# Nanobody mutations against Pseudomonas inosine-5'-monophosphate dehydrogenase

Target sequence: MLKSVQVRDYMTHHQVTFRPETDLFLAIGRLLEHRLSGAPVVDAQGHLLGMLSESDCLRGILSGAYYDAVGGVVGACMQAQLDSVSPDEDVVDVCQRLLREQREALPVVERGVLVGVLSRRDALRAIKAFAQHDASRLA

Starting nanobody, numbered sequentially along the chain like the target: QVQLQESGGGLVQAGGSLRLSCAASGNTSSLNNMGWYRQAPGKEREFVAAILRDGRAFYADSVKGRFTISRDNAKNTVYLQMNSLKPEDTAVYYCASVNNGYWGQGTQVTVSS

Predicted structure:
């Protein structure tokens, strides 16, 4: 049987997400607890607003420390990019995009609503599956 | 190479209103998240409000319902409308693009009883 090529079959479901109003220190704690390099930021209806990375958190904290600032919210520090991928896209194309743009992850969105995340780890898993499939077919 | 300049601060009585402006100049194409922070004497600088380029806004609990952040992307200007002001709102208010590391020099707001 043909191996699935869709993002939906390799993406992470049930990802930790943040609200833009979430306290930055709480968000940092959640990233560390779950061993995540970043997470999507969504509104109350699940629409994607951006991505918060470890680098964003560091930048937010270090900028604040320099100006004697205390705390902050995820929405002020996040990358408010609307770059996302569809769950129906070819996963290999998305893996190439991760490499070209040097991204840790891409949010997966359907009609504006977050449905998952495709991380570098997810991408490696998908590539490994295709390499094993192709090697089997050539044999 | 972005410069942020605040204006609109001043003295106002409790219950009054002020509108702050933050004009951005320089290489502003990279700016998205913009925000306001404030620092009262002897206290740490605290978050007040933030706004995305698409207009979605977020507020600290202490100002929700009283303050409104807005922006005019064509003028590269962010605004903070402050209503129902309290003496506790007295502070220097700073405009910032925190994720890019840009801060303004601040504008004083003083709310008298």
């Amino acid at each position: 049987m043909l191996k699935s090529v869709q993002v939906r079959d390799y993406m992470t479901h049930h990802q930790v997400t943040f609200r833009p109003e979430t306290d930055l220190f709480l968000a940092i704690g959640r990233l560390l607890e779950h061993r995540l390099s970043g997470a999507p930021v969504v509104d109350a209806q699940g629409h994607l607003l951006g991505m918060l990375s470890e680098s964003d958190c560091l930048r937010g904290i270090l900028s604040g420390a320099y100006y004697d600032a205390v705390g902050g919210v995820v929405g002020a520090c996040m990358q408010a990019q609307l770059d996302s991928v569809s769950p129906d896209e070819d996963v290999v194309d998305v893996c190439q995009r991760l490499l070209r743009e040097q991204r840790e992850a891409l949010p997966v969105v359907e009609r504006g609503v977050l449905v998952g995340v495709l991380s570098r780890r997810d991408a490696l898993r998908a590539i490994k599956a295709f390499a094993q499939h192709d090697a089997s077919r050539l044999a | 190479q972005v410069q942020l300049q605040e204006s609109g601060g001043g003295l106002v009585q409790a219950g009054g209103s002020l509108r702050l402006s933050c004009a951005a100049s320089g290489n502003t194409s990279s700016l998205n998240n913009m925000g306001w922070y404030r620092q009262a004497p002897g206290k740490e600088r605290e978050f007040v409000a933030a706004i995305l380029r698409d207009g979605r806004a977020f507020y600290a609990d202490s100002v929700k319902g009283r303050f409104t952040i807005s922006r005019d992307n064509a003028k590269n200007t962010v605004y903070l409308q402050m209503n129902s002001l309290k003496p506790e709102d007295t502070a220097v208010y700073y405009c910032a693009s925190v994720n890019n590391g840009y801060w303004g020099q601040g504008t004083q707001v003083t709310v008298s009883s």

All structures and binding outcomes described here were computed rather than measured.

## 1. Positions 33 and 99

Arginine in place of the nanobody's Asn33 and leucine in place of Asn99 gave a large predicted loss against the starting design, the initial baseline. Asn33, in CDR1, had hydrogen-bonded to the backbone of target Gly75 and Met78. Asn99, in CDR3, had bonded to the Met78 backbone and rested against Cys77. No reliable pose emerged, perhaps because arginine is much longer than asparagine and leucine's side chain cannot form hydrogen bonds.

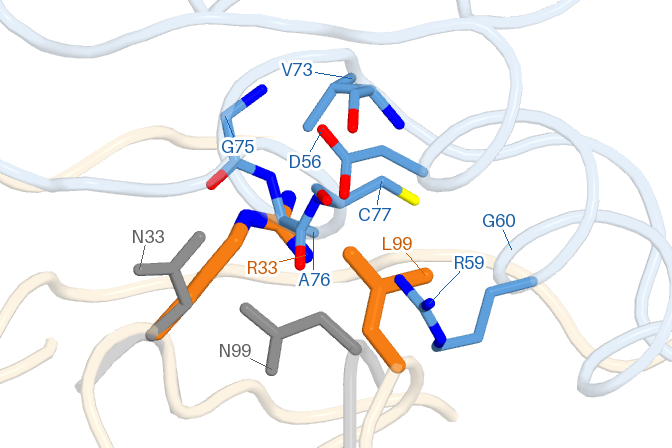
Arg33 and Leu99 overlaid on the baseline pose near target Gly75, Ala76 and Cys77, with old side chains gray, new ones orange and target residues blue. Here and below, any dashes link polar atoms that lie close in one sampled model; the discussion ignores those that don't recur across predictions.

## 2. Positions 56 and 58

With aspartate in place of Arg56 and isoleucine in place of Phe58, both in CDR2, predicted affinity fell sharply. Arg56 had formed a salt bridge with target Asp43 and touched Leu49, while Phe58 had covered Pro20, Glu21, Leu49 and Gly75. Charge repulsion or loss of the broad ring could explain why the complex became uncertain.

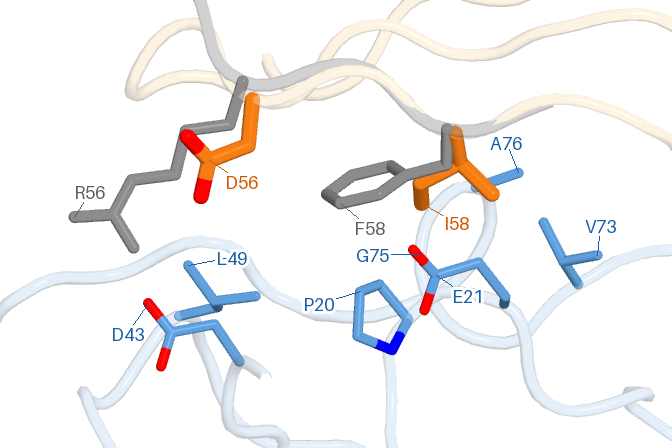
Asp56 and Ile58 overlaid on the baseline pose near target Pro20, Glu21, Asp43 and Leu49.

## 3. Positions 33 and 52

Glycine in place of Asn33, with serine in place of Leu52, was predicted to be severely damaging. Leu52, in CDR2, had made nonpolar contact with target Met78 and Ala80. Shrinking both side chains plausibly sacrificed packing and hydrogen bonds around Met78, although no dependable structure was available to show this.

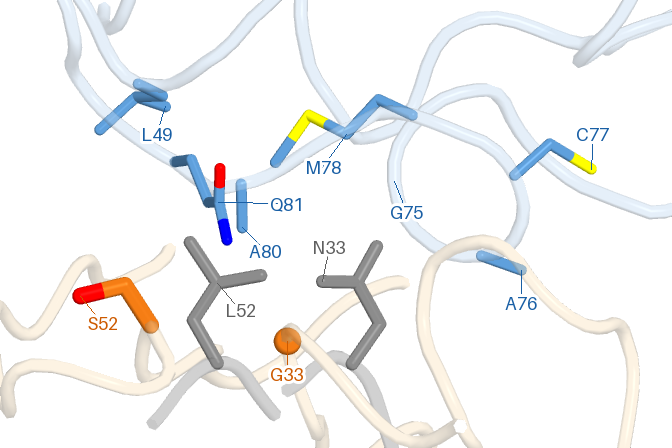
Gly33 and Ser52 with target Gly75, Met78 and Ala80.

## 4. Positions 99 and 101

Predicted binding was greatly reduced by aspartate in place of Asn99 and lysine in place of Gly101. Aspartate lacks the amide group that could donate a hydrogen bond to the target's Met78 backbone. Gly101, in CDR3, had only grazed target Ser63, so its contacts said little about lysine's effect. The design could not be positioned reliably.

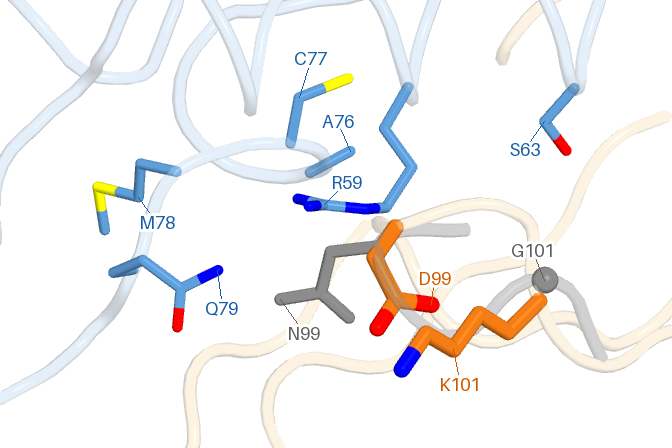
Asp99 and Lys101 overlaid on the baseline pose near target Ser63, Cys77 and Met78.

## 5. Positions 56 and 98

Glycine in place of Arg56 and isoleucine in place of Val98 were together expected to hurt considerably, and left the pose unresolved. Glycine removed the side chain that had reached target Asp43 and Leu49. Val98, in CDR3, had lain at the edge of contact with target Arg59, Gly60, Ser63, Ala76 and Cys77, where a larger residue might have been crowded.

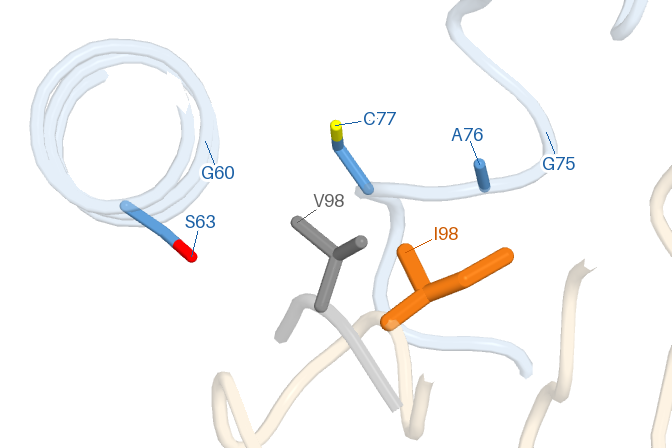
Ile98 overlaid on the baseline pose near target Gly60, Ser63, Ala76 and Cys77.

## 6. Positions 33 and 99

Leucine in place of Asn33, combined with arginine in place of Asn99, produced a steep predicted loss. Leucine is close to asparagine in size but offers no polar side-chain group to the backbone of target Gly75 and Met78. Without a credible complex, arginine's own contribution could not be assessed.

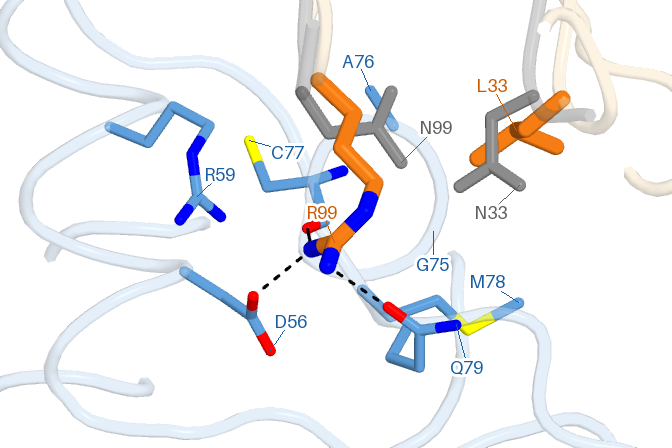
Leu33 and Arg99 with target Asp56, Arg59, Gly75 and Met78.

## 7. Positions 98 and 101

Predicted affinity fell far below the baseline with alanine in place of Val98 and asparagine in place of Gly101, and no settled pose was found. Both original residues had only brushed the target, around Ser63, so lost contacts did not explain the result. Altered CDR3 shape was a possibility, since glycine permits unusual backbone angles.

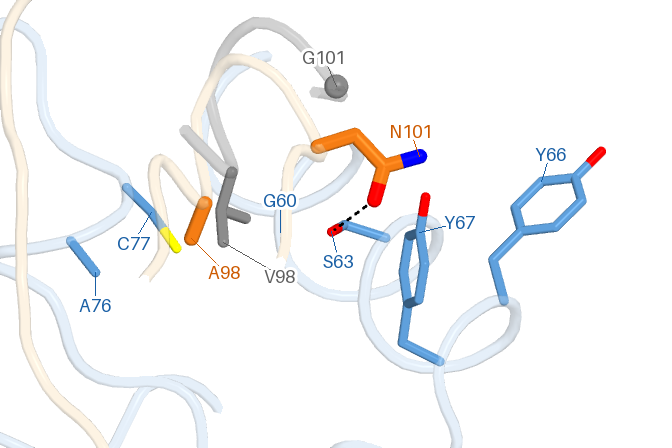
Ala98 and Asn101 with target Gly60, Ser63, Tyr67 and Ala76.

## 8. Positions 33 and 101

Glycine in place of Asn33 and arginine in place of Gly101 were predicted to be highly damaging. As in design 3, no side chain remained at position 33 to bond with target Gly75 and Met78, and the binding mode was uncertain. The bulky addition to CDR3 could equally have been responsible.

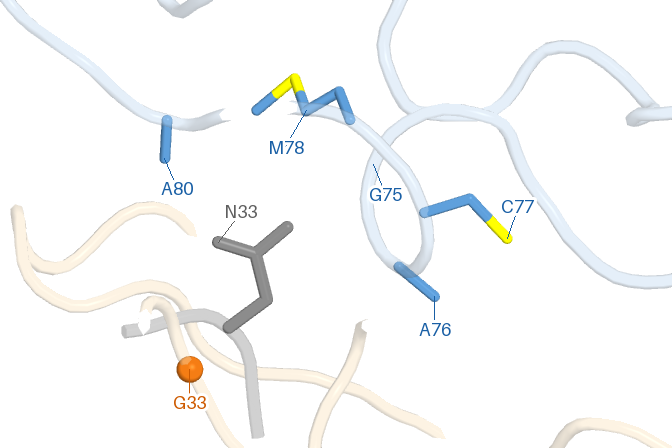
Gly33 overlaid on the baseline pose near target Gly75, Ala76 and Met78.

## 9. Positions 33 and 101

A large predicted loss followed from histidine in place of Asn33 with arginine in place of Gly101. Histidine can form hydrogen bonds, but its rigid ring may not have reproduced asparagine's approach to the target backbone. This design shared both Arg101 and an unreliable pose with design 8, so histidine could not be singled out.

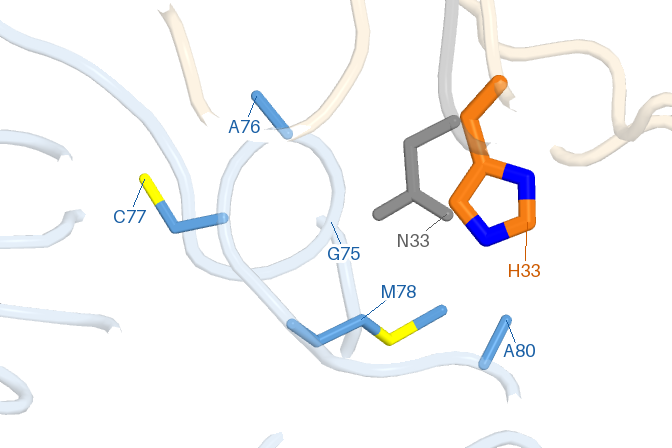
His33 with target Gly75, Ala76 and Met78.

## 10. Positions 32 and 99

With proline in place of Asn32 and isoleucine in place of Asn99, predicted binding was much reduced. Asn32 had made only marginal contact with target Ala80, though proline could have constrained CDR1 beside Asn33. Isoleucine could not replace Asn99's side-chain bond to target Met78. No trustworthy structure distinguished these explanations.

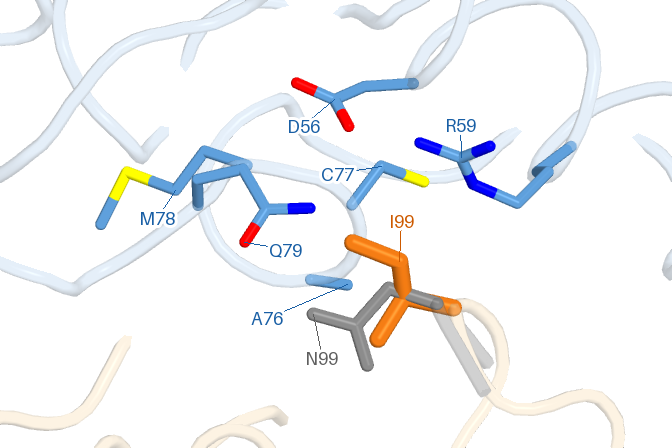
Ile99 with target Cys77, Met78 and Gln79.

## 11. Positions 58 and 99

Arginine in place of Phe58 and tryptophan in place of Asn99 were expected to hurt badly. The former exchanged the ring lying on target Pro20 and Gly75 for a flexible, charged chain, and the latter brought rigid bulk to the site beside Cys77 and Met78. Either might have prevented a well-defined complex, and the starting design remained the baseline.

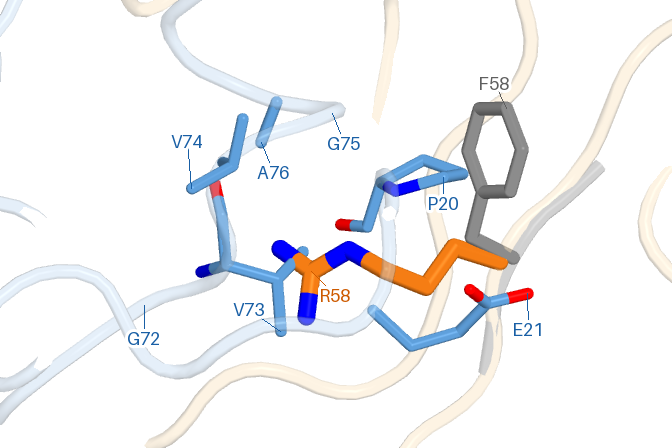
Arg58 overlaid on the baseline pose near target Pro20, Glu21 and Gly75.

## 12. Positions 33 and 99

Glutamine in place of Asn33 and arginine in place of Asn99 gave a predicted gain. Gln33 kept the hydrogen bonds to the backbone of target Gly75 and Met78 and added contact with Ala76. Arg99 formed a salt bridge with target Asp56, despite the like charge of target Arg59 nearby. It also bonded to the backbone of Cys77 and Met78, paired its own backbone with that of Ala76, and lay along Met78 and Gln79.

Elsewhere, the nanobody's Val98 settled against target Ala76, and its Arg56 exchanged the Asp43 salt bridge for a hydrogen bond to the Leu48 backbone. Design 6 differed only in having leucine at position 33, which suggested that Arg99 was useful only while that position maintained its backbone bonds. Both mutations entered the new baseline.

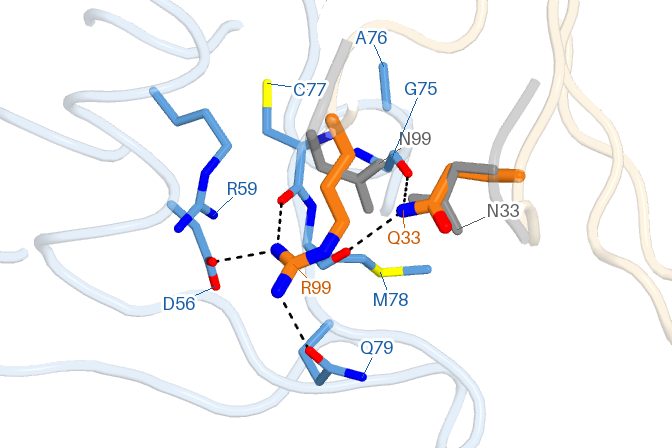
Gln33 and Arg99 with target Asp56, Arg59, Gly75, Ala76 and Met78.

## 13. Positions 58 and 101

Predicted affinity fell with tryptophan in place of Phe58 and proline in place of Gly101. Trp58 retained contact with target Pro20 and Gly75, lost Glu21, and gained Val73 and Ala76. Pro101 skimmed target Tyr67, Asp68 and Ala69, whereas glycine had been near Ser63. The nanobody had adopted a different pose, possibly to accommodate the larger ring or stiffer loop, and neither mutation was retained.

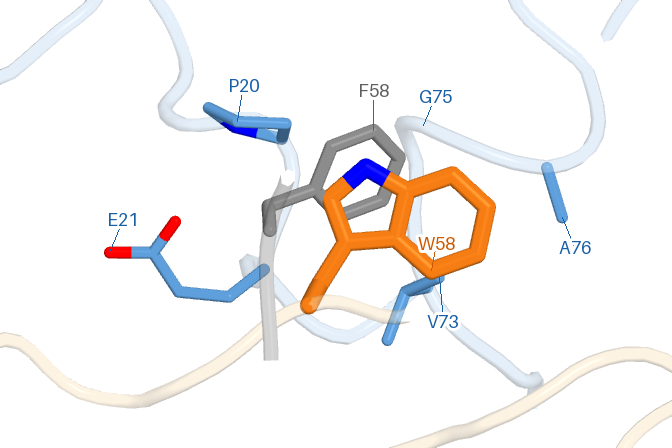
Trp58 with target Pro20, Val73, Gly75 and Ala76.

## 14. Positions 52 and 59

Tryptophan in place of Leu52 and lysine in place of Tyr59, both in CDR2, were predicted to be strongly damaging. Leu52 had rested on target Met78, where tryptophan may have been too large. Tyr59 had scarcely reached target Glu21, and with no convincing pose there was no evidence that lysine paired with that acid. Design 12 remained the baseline.

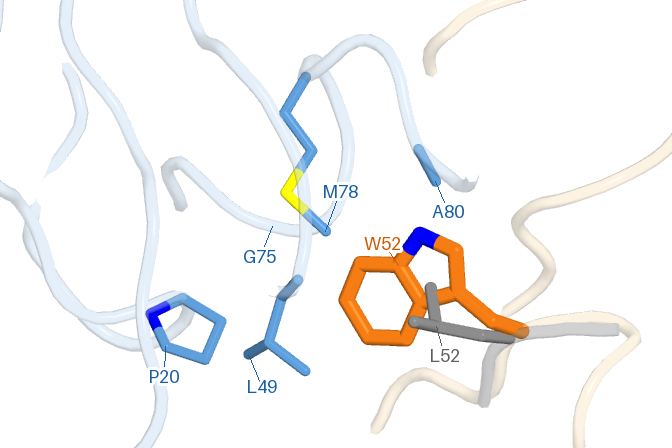
Trp52 overlaid on the baseline pose near target Leu49, Met78 and Ala80.

## 15. Positions 54 and 56

Predicted binding was improved by asparagine in place of Asp54 and threonine in place of Arg56, and both were carried forward. Position 54, in CDR2, made no persistent target contact before or after. Thr56 gave up the hydrogen bond to the target's Leu48 backbone but still touched Leu49, presumably helped by its methyl group. Arginine was therefore dispensable in this background. These contacts did not explain the gain, which could not be assigned to either mutation alone.

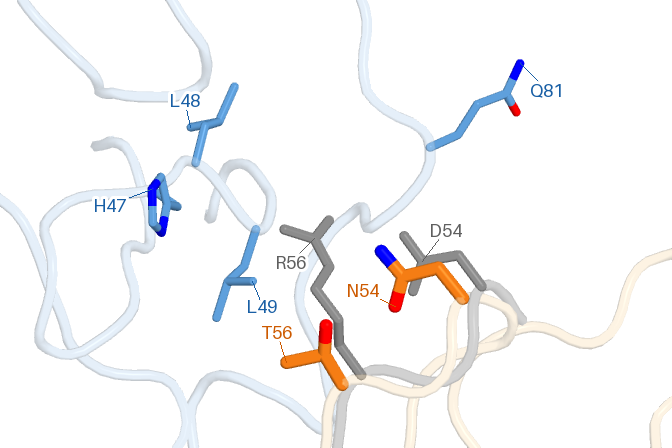
Asn54 and Thr56 with target His47, Leu48 and Leu49.

## What the predictions favored

Design 15 was the best overall, combining Gln33, Asn54, Thr56 and Arg99 in a confidently modelled complex with a large predicted gain over the start.

Final sequence: QVQLQESGGGLVQAGGSLRLSCAASGNTSSLNQMGWYRQAPGKEREFVAAILRNGTAFYADSVKGRFTISRDNAKNTVYLQMNSLKPEDTAVYYCASVRNGYWGQGTQVTVSS

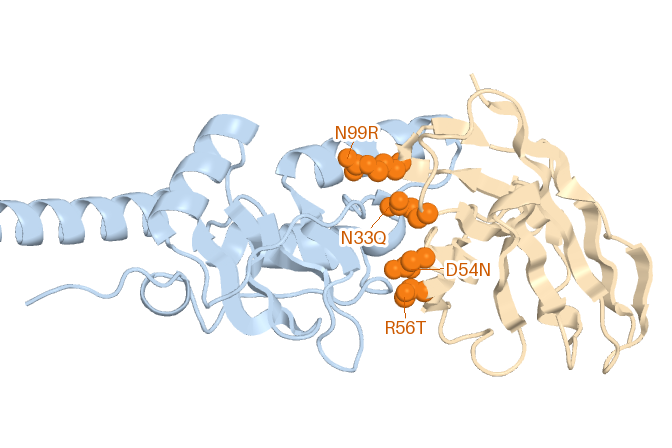
The final complex, with the target pale blue, the nanobody pale orange and the side chains that differ from the start shown as orange spheres.

The predictions favored polar side chains that could bond to the target backbone between Gly75 and Met78: an amide at nanobody position 33, combined with a long, positive residue at 99 that also reached target Asp56. CDR2 supplied moderately sized packing groups, with Leu52 on target Leu49 and Met78, Thr56 on Leu49, and Phe58 on Pro20 and Gly75.

The framework also contributed, although its side chains were never varied. Nanobody Gln39, Arg45 and Trp103 engaged target Tyr67 to Ala69, joined by the backbone of Gly101 in CDR3. Phe47 lay on target Val73, and Lys64 formed a salt bridge with target Glu21. Nanobody Glu44 remained near the like charge of target Asp68.

The predictions argued against losing the amide at 33, placing hydrophobic or acidic residues at 99, markedly resizing Leu52, removing the side chain at 56 or making it acidic, and replacing Phe58, Val98 or Gly101. Because mutations were tested in pairs, these cautions applied more firmly to the combinations than to individual residues.